# Exploring a minibinder's interface with tRNA-specific adenosine deaminase

The target was tRNA-specific adenosine deaminase from Methanomicrobia.

Target sequence: MDRFMKSAIEEATKGLSEGGIPIGSVLVKESRIIGKGHNQRIQKSDPMAHAEIDCLRNAGRIGSYKDTVLYSTLMPCYLCAGAVVQFGIKKVVVGESRTFEGALQ

Starting binder sequence: MSEEERREARRVLALALIRAFLRHPRKDVLAEVEAGRLTKKDVLKIMIEEYIREHNAAIEKYGVEGLDDDYHEIMQIIRMLKRVLEEEEAQ

In silico complex, binder last:
Amino acid sequence: MDRFMKSAIEEATKGLSEGGIPIGSVLVKESRIIGKGHNQRIQKSDPMAHAEIDCLRNAGRIGSYKDTVLYSTLMPCYLCAGAVVQFGIKKVVVGESRTFEGALQ
Amino acid sequence: MSEEERREARRVLALALIRAFLRHPRKDVLAEVEAGRLTKKDVLKIMIEEYIREHNAAIEKYGVEGLDDDYHEIMQIIRMLKRVLEEEEAQ
């Protein structure tokens, strides 16, 4: 299994140990993890704190996201898909489902 | 990812979640597993039941139409765990 997906799974387990929904994500650029996150909607009482959103926030201001790959343990929702489209993220790899090319998958 | 790669990813995710679940909050279940009275398949069933209870409690409180991403995310976890359980039972 891809080492980046393994890292996303580790984030999911962190979320579980915190009492949250066990979903994790990592953002990869040039074969490096530049952001990690997990669902914190329960922990922070924040409806926006999806794994993917937490991951992108932790990556921060990196310039362009266009040459990055987002790994997520489960399928992104509409909110997270919107972020992928808006930022032009190149590819989304989903652990329990198909890898998607392009912004709308 | 091929179908086989996705199946392996589901299995690895489920196993990682089982280990985390047994460390906290369900150390009582861990004791039963260590004693040989429960299997990993039994732990999956317990986790599924707990997520279903959480999901049903949210429906009771907010109604199906009042739920948003919590409903979808919890349902994704339930579906993934059930799929792993089915794949393990087919072997």

Nothing here was measured: the structures and effects on binding are a prediction model's estimates, presumably sensible ones.

## Helices 3 and 4

The first mutant put isoleucine in place of Glu54, a residue on the binder's helix 3 that only grazed the target's Ile42. Predicted affinity was essentially unchanged, and the starting design was retained. The isoleucine found no lasting partner, although elsewhere the binder's Phe21 settled against the target's Leu16. Position 54 probably lay too far out for a hydrophobic side chain to bury much surface.

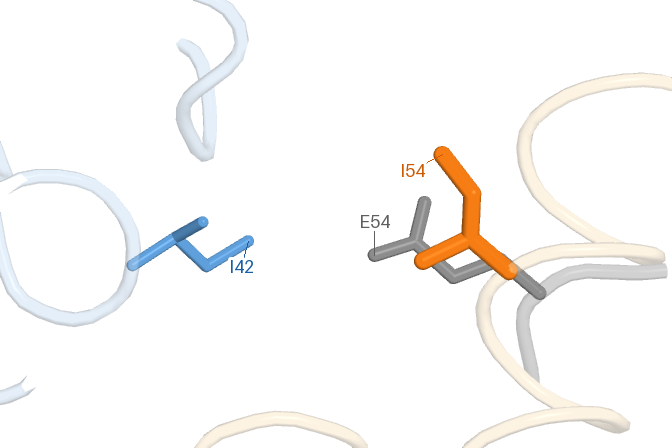
Isoleucine in place of Glu54 near the target's Ile42, with the old side chain in gray, the new one in orange and target residues in blue. In every panel, a dashed line is a polar contact in that particular model; a bond that most other predictions lack is treated as absent in the text.

Next came methionine in place of Ile77, which rested on the target's Pro22 and Leu74 from helix 4. This was predicted to impair binding, and it was dropped. The mutant could not be placed reliably on the target, so its contacts were unknown. Both side chains are hydrophobic, which suggests that the compact, branched shape of isoleucine suited this patch better than a flexible chain.

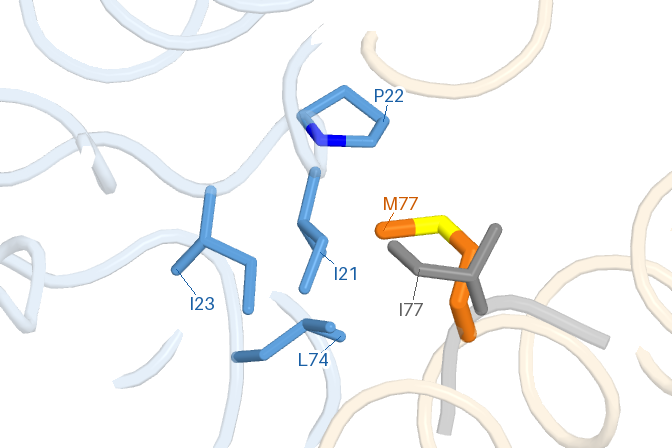
Methionine in place of Ile77, with the target's Ile21, Pro22, Ile23 and Leu74.

## Helix 1 and the acidic residues of helix 4

A double mutant combined arginine in place of Leu17 with glutamine in place of Asp70. On helix 1, Leu17 had lain against the target's Thr13, Leu16 and Pro22, while on helix 4, Asp70 had formed a salt bridge with the target's Arg41. Predicted affinity decreased, and neither mutation was kept. No trustworthy arrangement of the complex emerged. Putting a charge on a largely nonpolar patch was a plausible cause, but its effect could not be separated from that of removing the salt bridge.

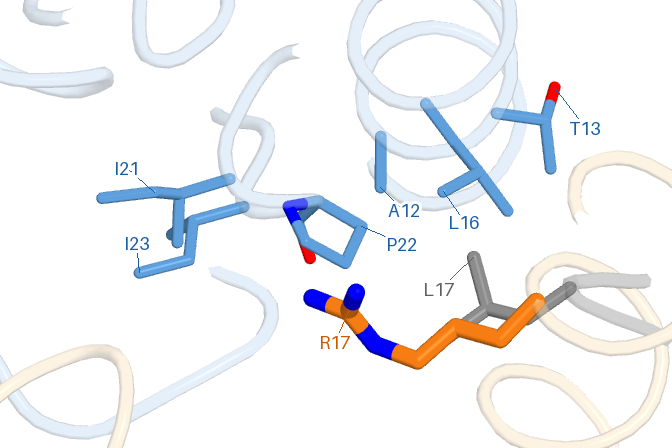
Arginine in place of Leu17, laid onto the earlier design's pose beside the target's Thr13, Leu16, Pro22 and their neighbors.

Further back on helix 1, phenylalanine went in place of Ala9, whose methyl group touched the target's Gly95. Predicted affinity increased greatly, making this the best design so far. The ring reached the target's Met1, Met5, Ile9, Thr73, Gly95 and Glu96, apparently filling a partly hydrophobic hollow that alanine had left empty.

That burial seemed to outweigh several losses. The binder's Ala20 left the target's Leu16, and hydrogen bonds disappeared between the binder's Asp69 and the target's His50, and between the binder's Gln76 and the backbone of the target's Met75.

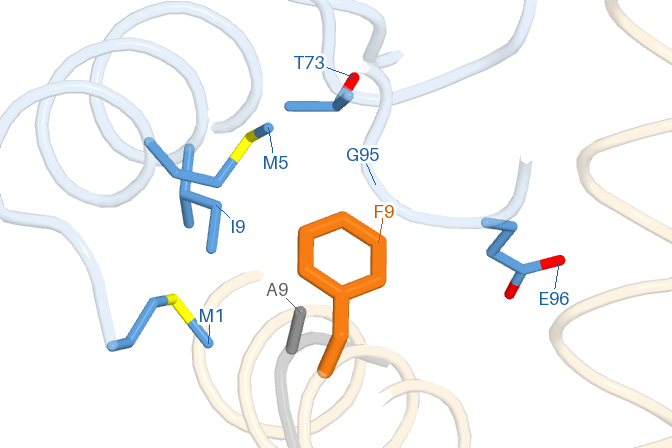
Phenylalanine in place of Ala9, among the target's Met1, Met5, Ile9, Thr73, Gly95 and Glu96.

With Phe9 carried forward, the next mutant had glutamate in place of Val12, a helix 1 residue that leaned on the target's Met1. The mutation had little effect on predicted binding and was not adopted. Glutamate touched the same methionine, perhaps using the carbon portion of its side chain while leaving its charge in water.

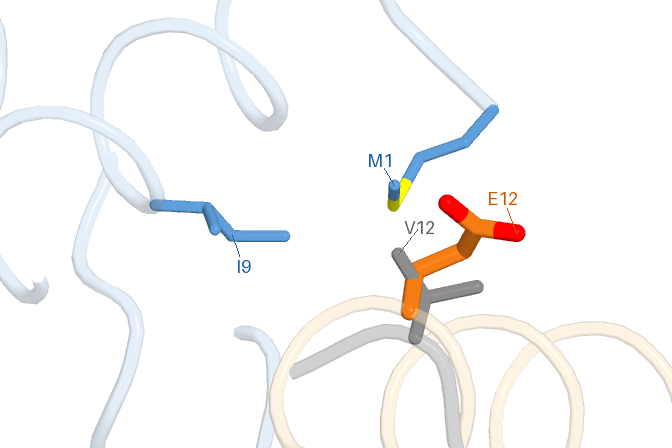
Glutamate in place of Val12, next to the target's Met1 and Ile9.

## Helix 4 and the target's Arg41

Glycine was then tried in place of Asp69, which at this stage had no consistent contact with the target. Predicted affinity stayed about level, so the aspartate remained. The glycine only brushed the target's Arg41, and there had presumably been little interaction to lose by removing the side chain.

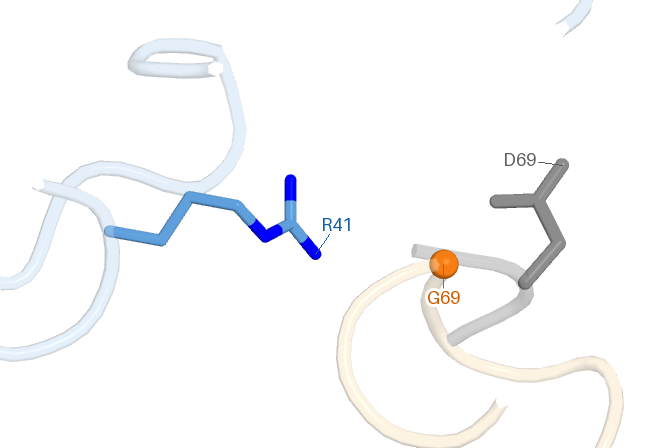
Glycine in place of Asp69, near the target's Arg41.

Two helix 4 mutations followed together: leucine in place of Asp70 and tyrosine in place of Ile74. Asp70 lay against the target's Arg41 and made a backbone hydrogen bond with it, while Ile74 touched the target's Ile21. The pair was predicted to improve binding, and both joined Phe9 in the best design so far.

Leu70 nestled against the target's Arg41 and Ile42, and Tyr74 kept the contact with the target's Ile21. Nearby, the target's Arg41 gained a salt bridge from the binder's Asp69 and packing from its Glu73, while the binder's Gln76 recovered its hydrogen bond to the backbone of the target's Met75. Added nonpolar contact may have seated the whole helix better, though neither mutation could be credited alone.

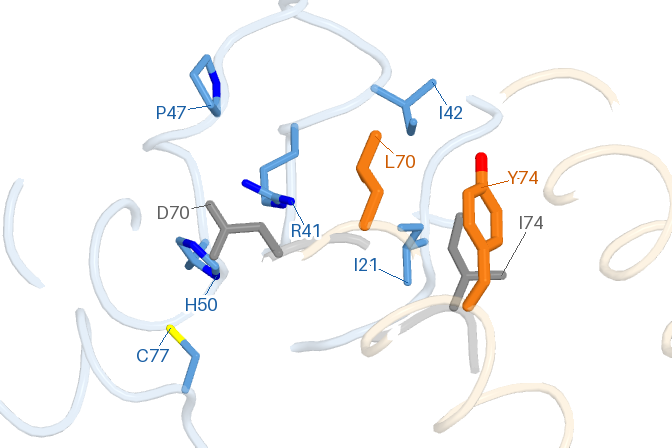
Leucine in place of Asp70 and tyrosine in place of Ile74, with target residues including Ile21, Arg41 and Ile42.

The next mutant carried asparagine in place of Asp69, which now had a salt bridge to the target's Arg41 and a hydrogen bond to its His50. Predicted binding hardly moved, and the mutation was left behind. The neutral amide made only glancing contact with the target's Arg41, His50 and Cys77. The aspartate's interactions were probably worth little overall, as often happens when water competes for polar groups.

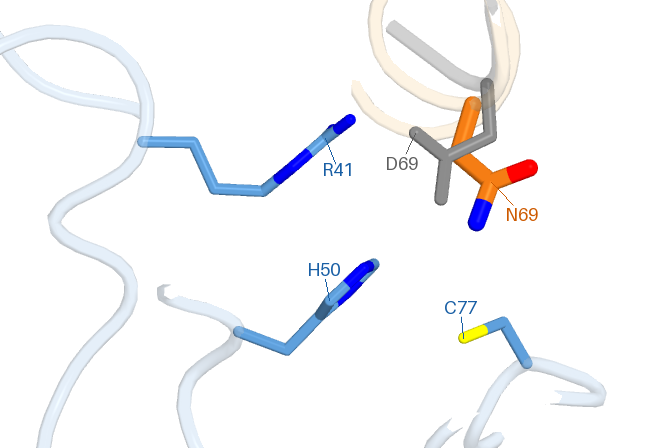
Asparagine in place of Asp69, beside the target's Arg41, His50 and Cys77.

## Around the target's Met5 and His50

On helix 1, leucine in place of Phe9 was paired with phenylalanine in place of Leu17. Phe9 occupied the hollow around the target's Met5, and Leu17 touched the target's Ala12, Thr13, Leu16 and Pro22. Predicted affinity decreased sharply, and the pair was discarded.

Leu9 reached only the target's Met1 and Gly95, whereas Phe17 kept the partners that leucine had there. The binder's Leu13 picked up the target's Thr73, and the binder's Phe21 lost the target's Leu16. An underfilled hollow seemed the likeliest explanation, although crowding by the new ring at position 17 could also have contributed.

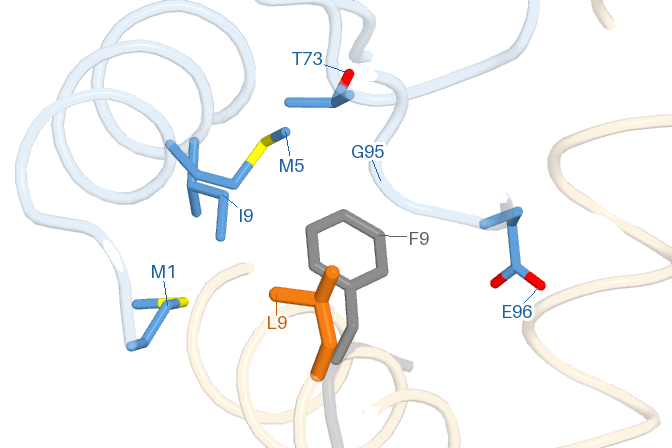
Leucine in place of Phe9, with the target's Met1, Met5, Ile9, Thr73, Gly95 and Glu96.

Another mutant had tyrosine in place of Glu73 on helix 4. The glutamate lay against the target's Ile21, Ile23 and Arg41, hydrogen-bonded to its Asn39 and His50, and formed a salt bridge with that same arginine. The change was predicted to impair binding, so glutamate stayed.

Tyrosine preserved the packing and the hydrogen bond to the target's His50, but lost the salt bridge and the bond to its Asn39. The binder's Tyr74 and Gln76 also came away from the target's Ile21 and Leu74, respectively. A bulky, neutral ring apparently could not stand in for a carboxylate within this polar network.

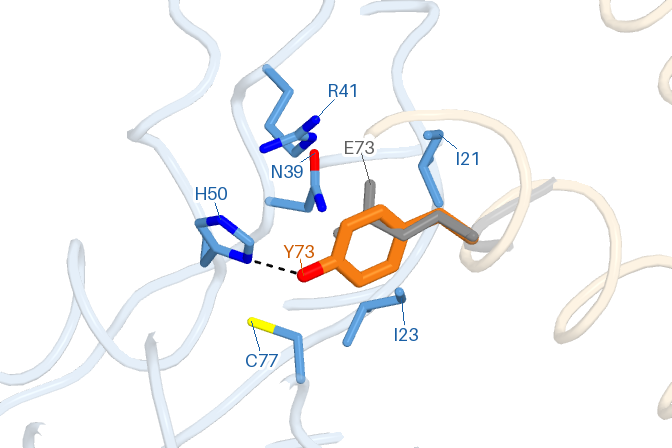
Tyrosine in place of Glu73, among target residues including Ile21, Ile23, Asn39, Arg41 and His50.

Tyrosine was also tried in place of Phe9, whose ring contacted the target's Met1, Met5, Ile9, Thr73, Gly95 and Glu96. The two versions had similar predicted affinity, and phenylalanine was retained. Tyrosine kept most of those partners, losing the target's Ile9 but adding a hydrogen bond to the backbone of its Thr73. Taken with the alanine and leucine versions, this suggested that the important feature was an aromatic ring large enough to fill the space.

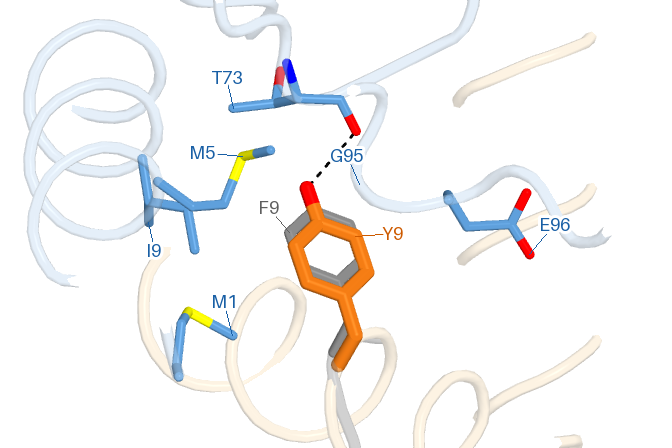
Tyrosine in place of Phe9, surrounded by the target's Met1, Met5, Ile9, Thr73, Gly95 and Glu96.

## Along the length of helix 1

Near the start of helix 1, serine went in place of Arg6, which only skimmed the target's Glu96. No appreciable change in binding was predicted, and the mutation was set aside. Serine made similarly faint contact. Despite their opposite charges, the arginine and glutamate had probably never formed a useful pair.

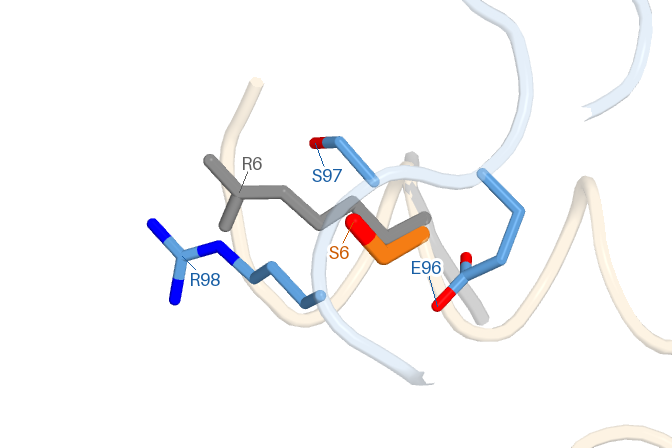
Serine in place of Arg6, near the target's Glu96, Ser97 and Arg98.

At the helix's other end, histidine went in place of Pro25, which had no stable partner on the target. Predicted affinity increased, and His25 became part of the best design so far. It lay against the target's Leu16 and Ser17 and hydrogen-bonded to their backbone, while the binder's neighboring His24 also met that serine. The histidine likely extended the interface by reaching backbone groups left available at the end of a target helix. Removing proline may also have eased the binder's local geometry.

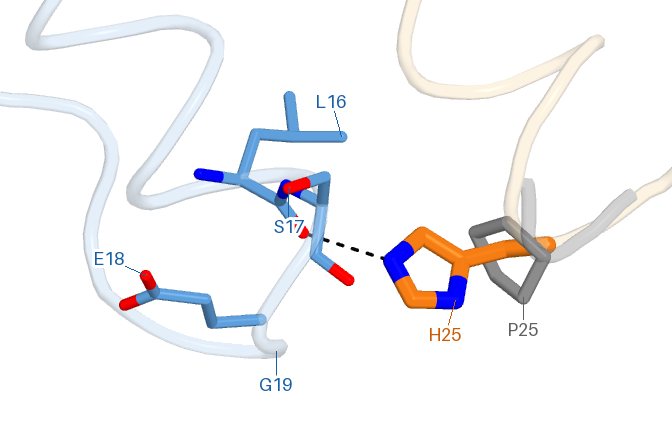
Histidine in place of Pro25, alongside the target's Leu16, Ser17, Glu18 and Gly19.

Glutamate in place of Val12 was then tested on this new background, where the valine still touched the target's Met1. Predicted affinity again held steady, and valine stayed. Glutamate maintained the contact, although the binder's Phe21 slipped off the target's Leu16. This reinforced the impression that position 12 was exposed enough to accept a charge.

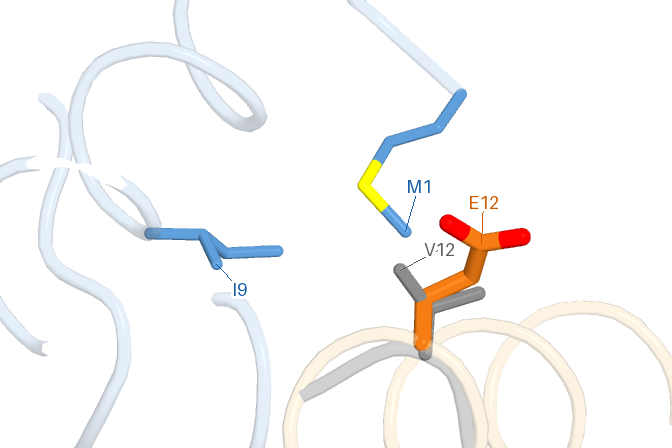
Glutamate in place of Val12, shown with the target's Met1 and Ile9.

## The target's Pro22 and the surrounding surface

Back on helix 4, arginine was put in place of Ile77, which sat on the target's Pro22 and Leu74. This was predicted to impair binding severely and was not kept. Arginine still touched the proline and even formed a salt bridge with the target's Glu96, but it lost the target's Leu74. On helix 1, the binder's Leu17 parted from the target's Ala12 and Thr13, and the binder's Phe21 from the target's Leu16. A long, charged side chain on this nonpolar patch seemed to disturb the fit of both helices by more than a salt bridge could repay.

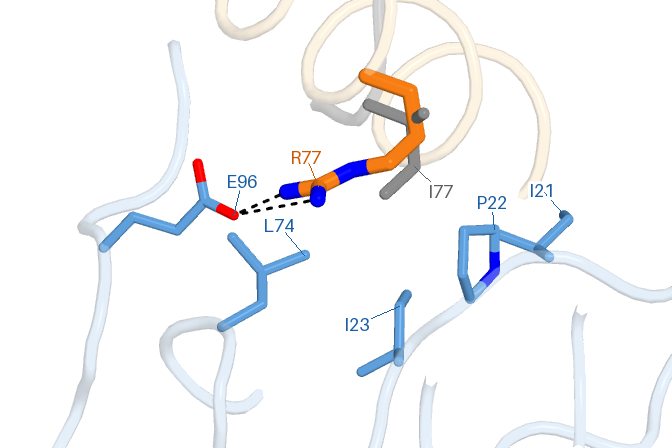
Arginine in place of Ile77, with the target's Ile21, Pro22, Ile23, Leu74 and Glu96.

Glycine in place of Asp69 also returned, this time with the aspartate forming a salt bridge to the target's Arg41. Binding was predicted to be much the same, so nothing was carried forward. Glycine made scant contact with the arginine, which gained a backbone hydrogen bond with the binder's Asp68. The binder's Phe21, Glu73 and Tyr74 lost their packing against the target's Leu16, Ile23 and Ile21, respectively. The new bond may have compensated, but every mutant at position 69 pointed to a dispensable side chain.

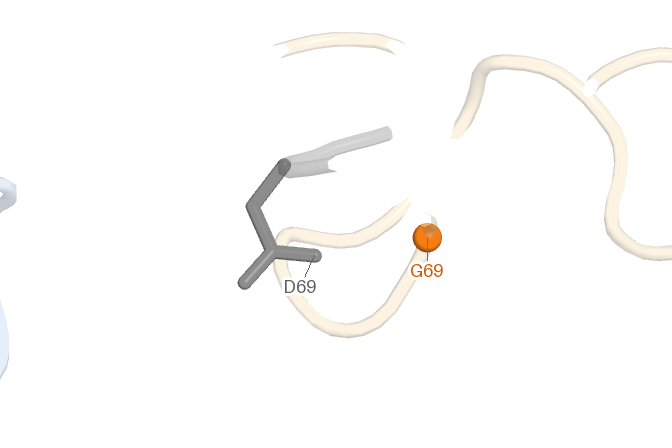
Glycine in place of Asp69, with the old binder laid onto the new pose and no target residue near enough to draw.

Leucine in place of the binder's Met1 came together with asparagine in place of Phe21. The methionine, in the loop at the start of the chain, lightly brushed the target's Val94, Gly95 and Ser97, while Phe21 on helix 1 rested on the target's Leu16. Predicted affinity decreased, and both mutations were dropped.

Leu1 settled on the target's Gly95, and Asn21 still met the target's Leu16, so the contacts alone did not explain the result. A small polar amide may have covered that leucine less well than an aromatic ring, but neither mutation was tested separately.

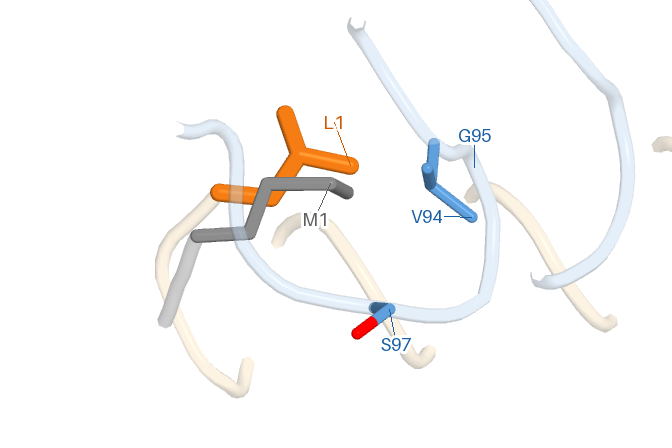
Leucine in place of the binder's Met1, near the target's Val94, Gly95 and Ser97.

Lysine was tried in place of Ile77, again changing the residue that covered the target's Pro22 and Leu74. The result was a large decrease in predicted affinity, and isoleucine remained. Lysine held on to the proline alone. The binder's Arg10, Leu17 and Phe21 also lost contact with the target's Glu96, Ala12 and Leu16, respectively. Since methionine had been unfavorable here and both charged residues much more so, the site appeared sensitive to shape as well as charge.

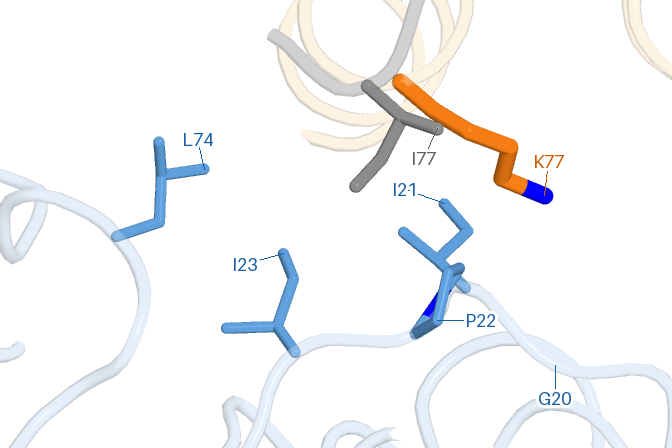
Lysine in place of Ile77, beside the target's Gly20, Ile21, Pro22, Ile23 and Leu74.

## The interface as a whole

The best design overall had phenylalanine in place of Ala9, histidine in place of Pro25, leucine in place of Asp70 and tyrosine in place of Ile74. Its predicted binding was far better than that of the starting design, and its interface was modelled with confidence.

Final binder sequence: MSEEERREFRRVLALALIRAFLRHHRKDVLAEVEAGRLTKKDVLKIMIEEYIREHNAAIEKYGVEGLDDLYHEYMQIIRMLKRVLEEEEAQ

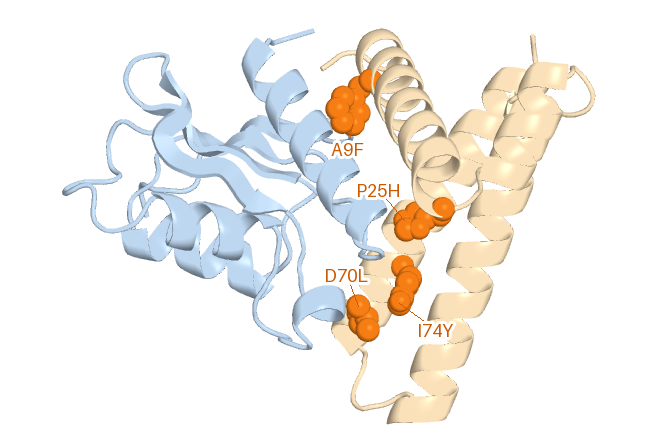
The whole final complex, with the target in pale blue, the binder in pale orange and the side chains that differ from the start as orange spheres.

On the binder's helix 1, the predictions favored an aromatic ring at position 9, either phenylalanine or tyrosine, to fill the hollow by the target's Met5 and Thr73. They also favored histidine at position 25, within hydrogen-bonding reach of the backbone of the target's Leu16 and Ser17. Between these sites, the binder's Leu17 and Phe21 covered the nonpolar surface around the target's Leu16, although the case for keeping them came only from double mutants.

On helix 4, the predictions favored glutamate at position 73, facing the target's Asn39, Arg41 and His50, and isoleucine at position 77, on the target's Pro22 and Leu74. The binder's Leu70 and Tyr74 were favored as a pair, and both lay against the target's Ile21 in the final model. Binder positions 6, 12, 54 and 69 tolerated the replacements tried without predicted benefit.

The changes to avoid, by these predictions, were a small side chain at binder position 9, a neutral ring in place of the carboxylate at 73, and a long side chain at 77, above all a positively charged one.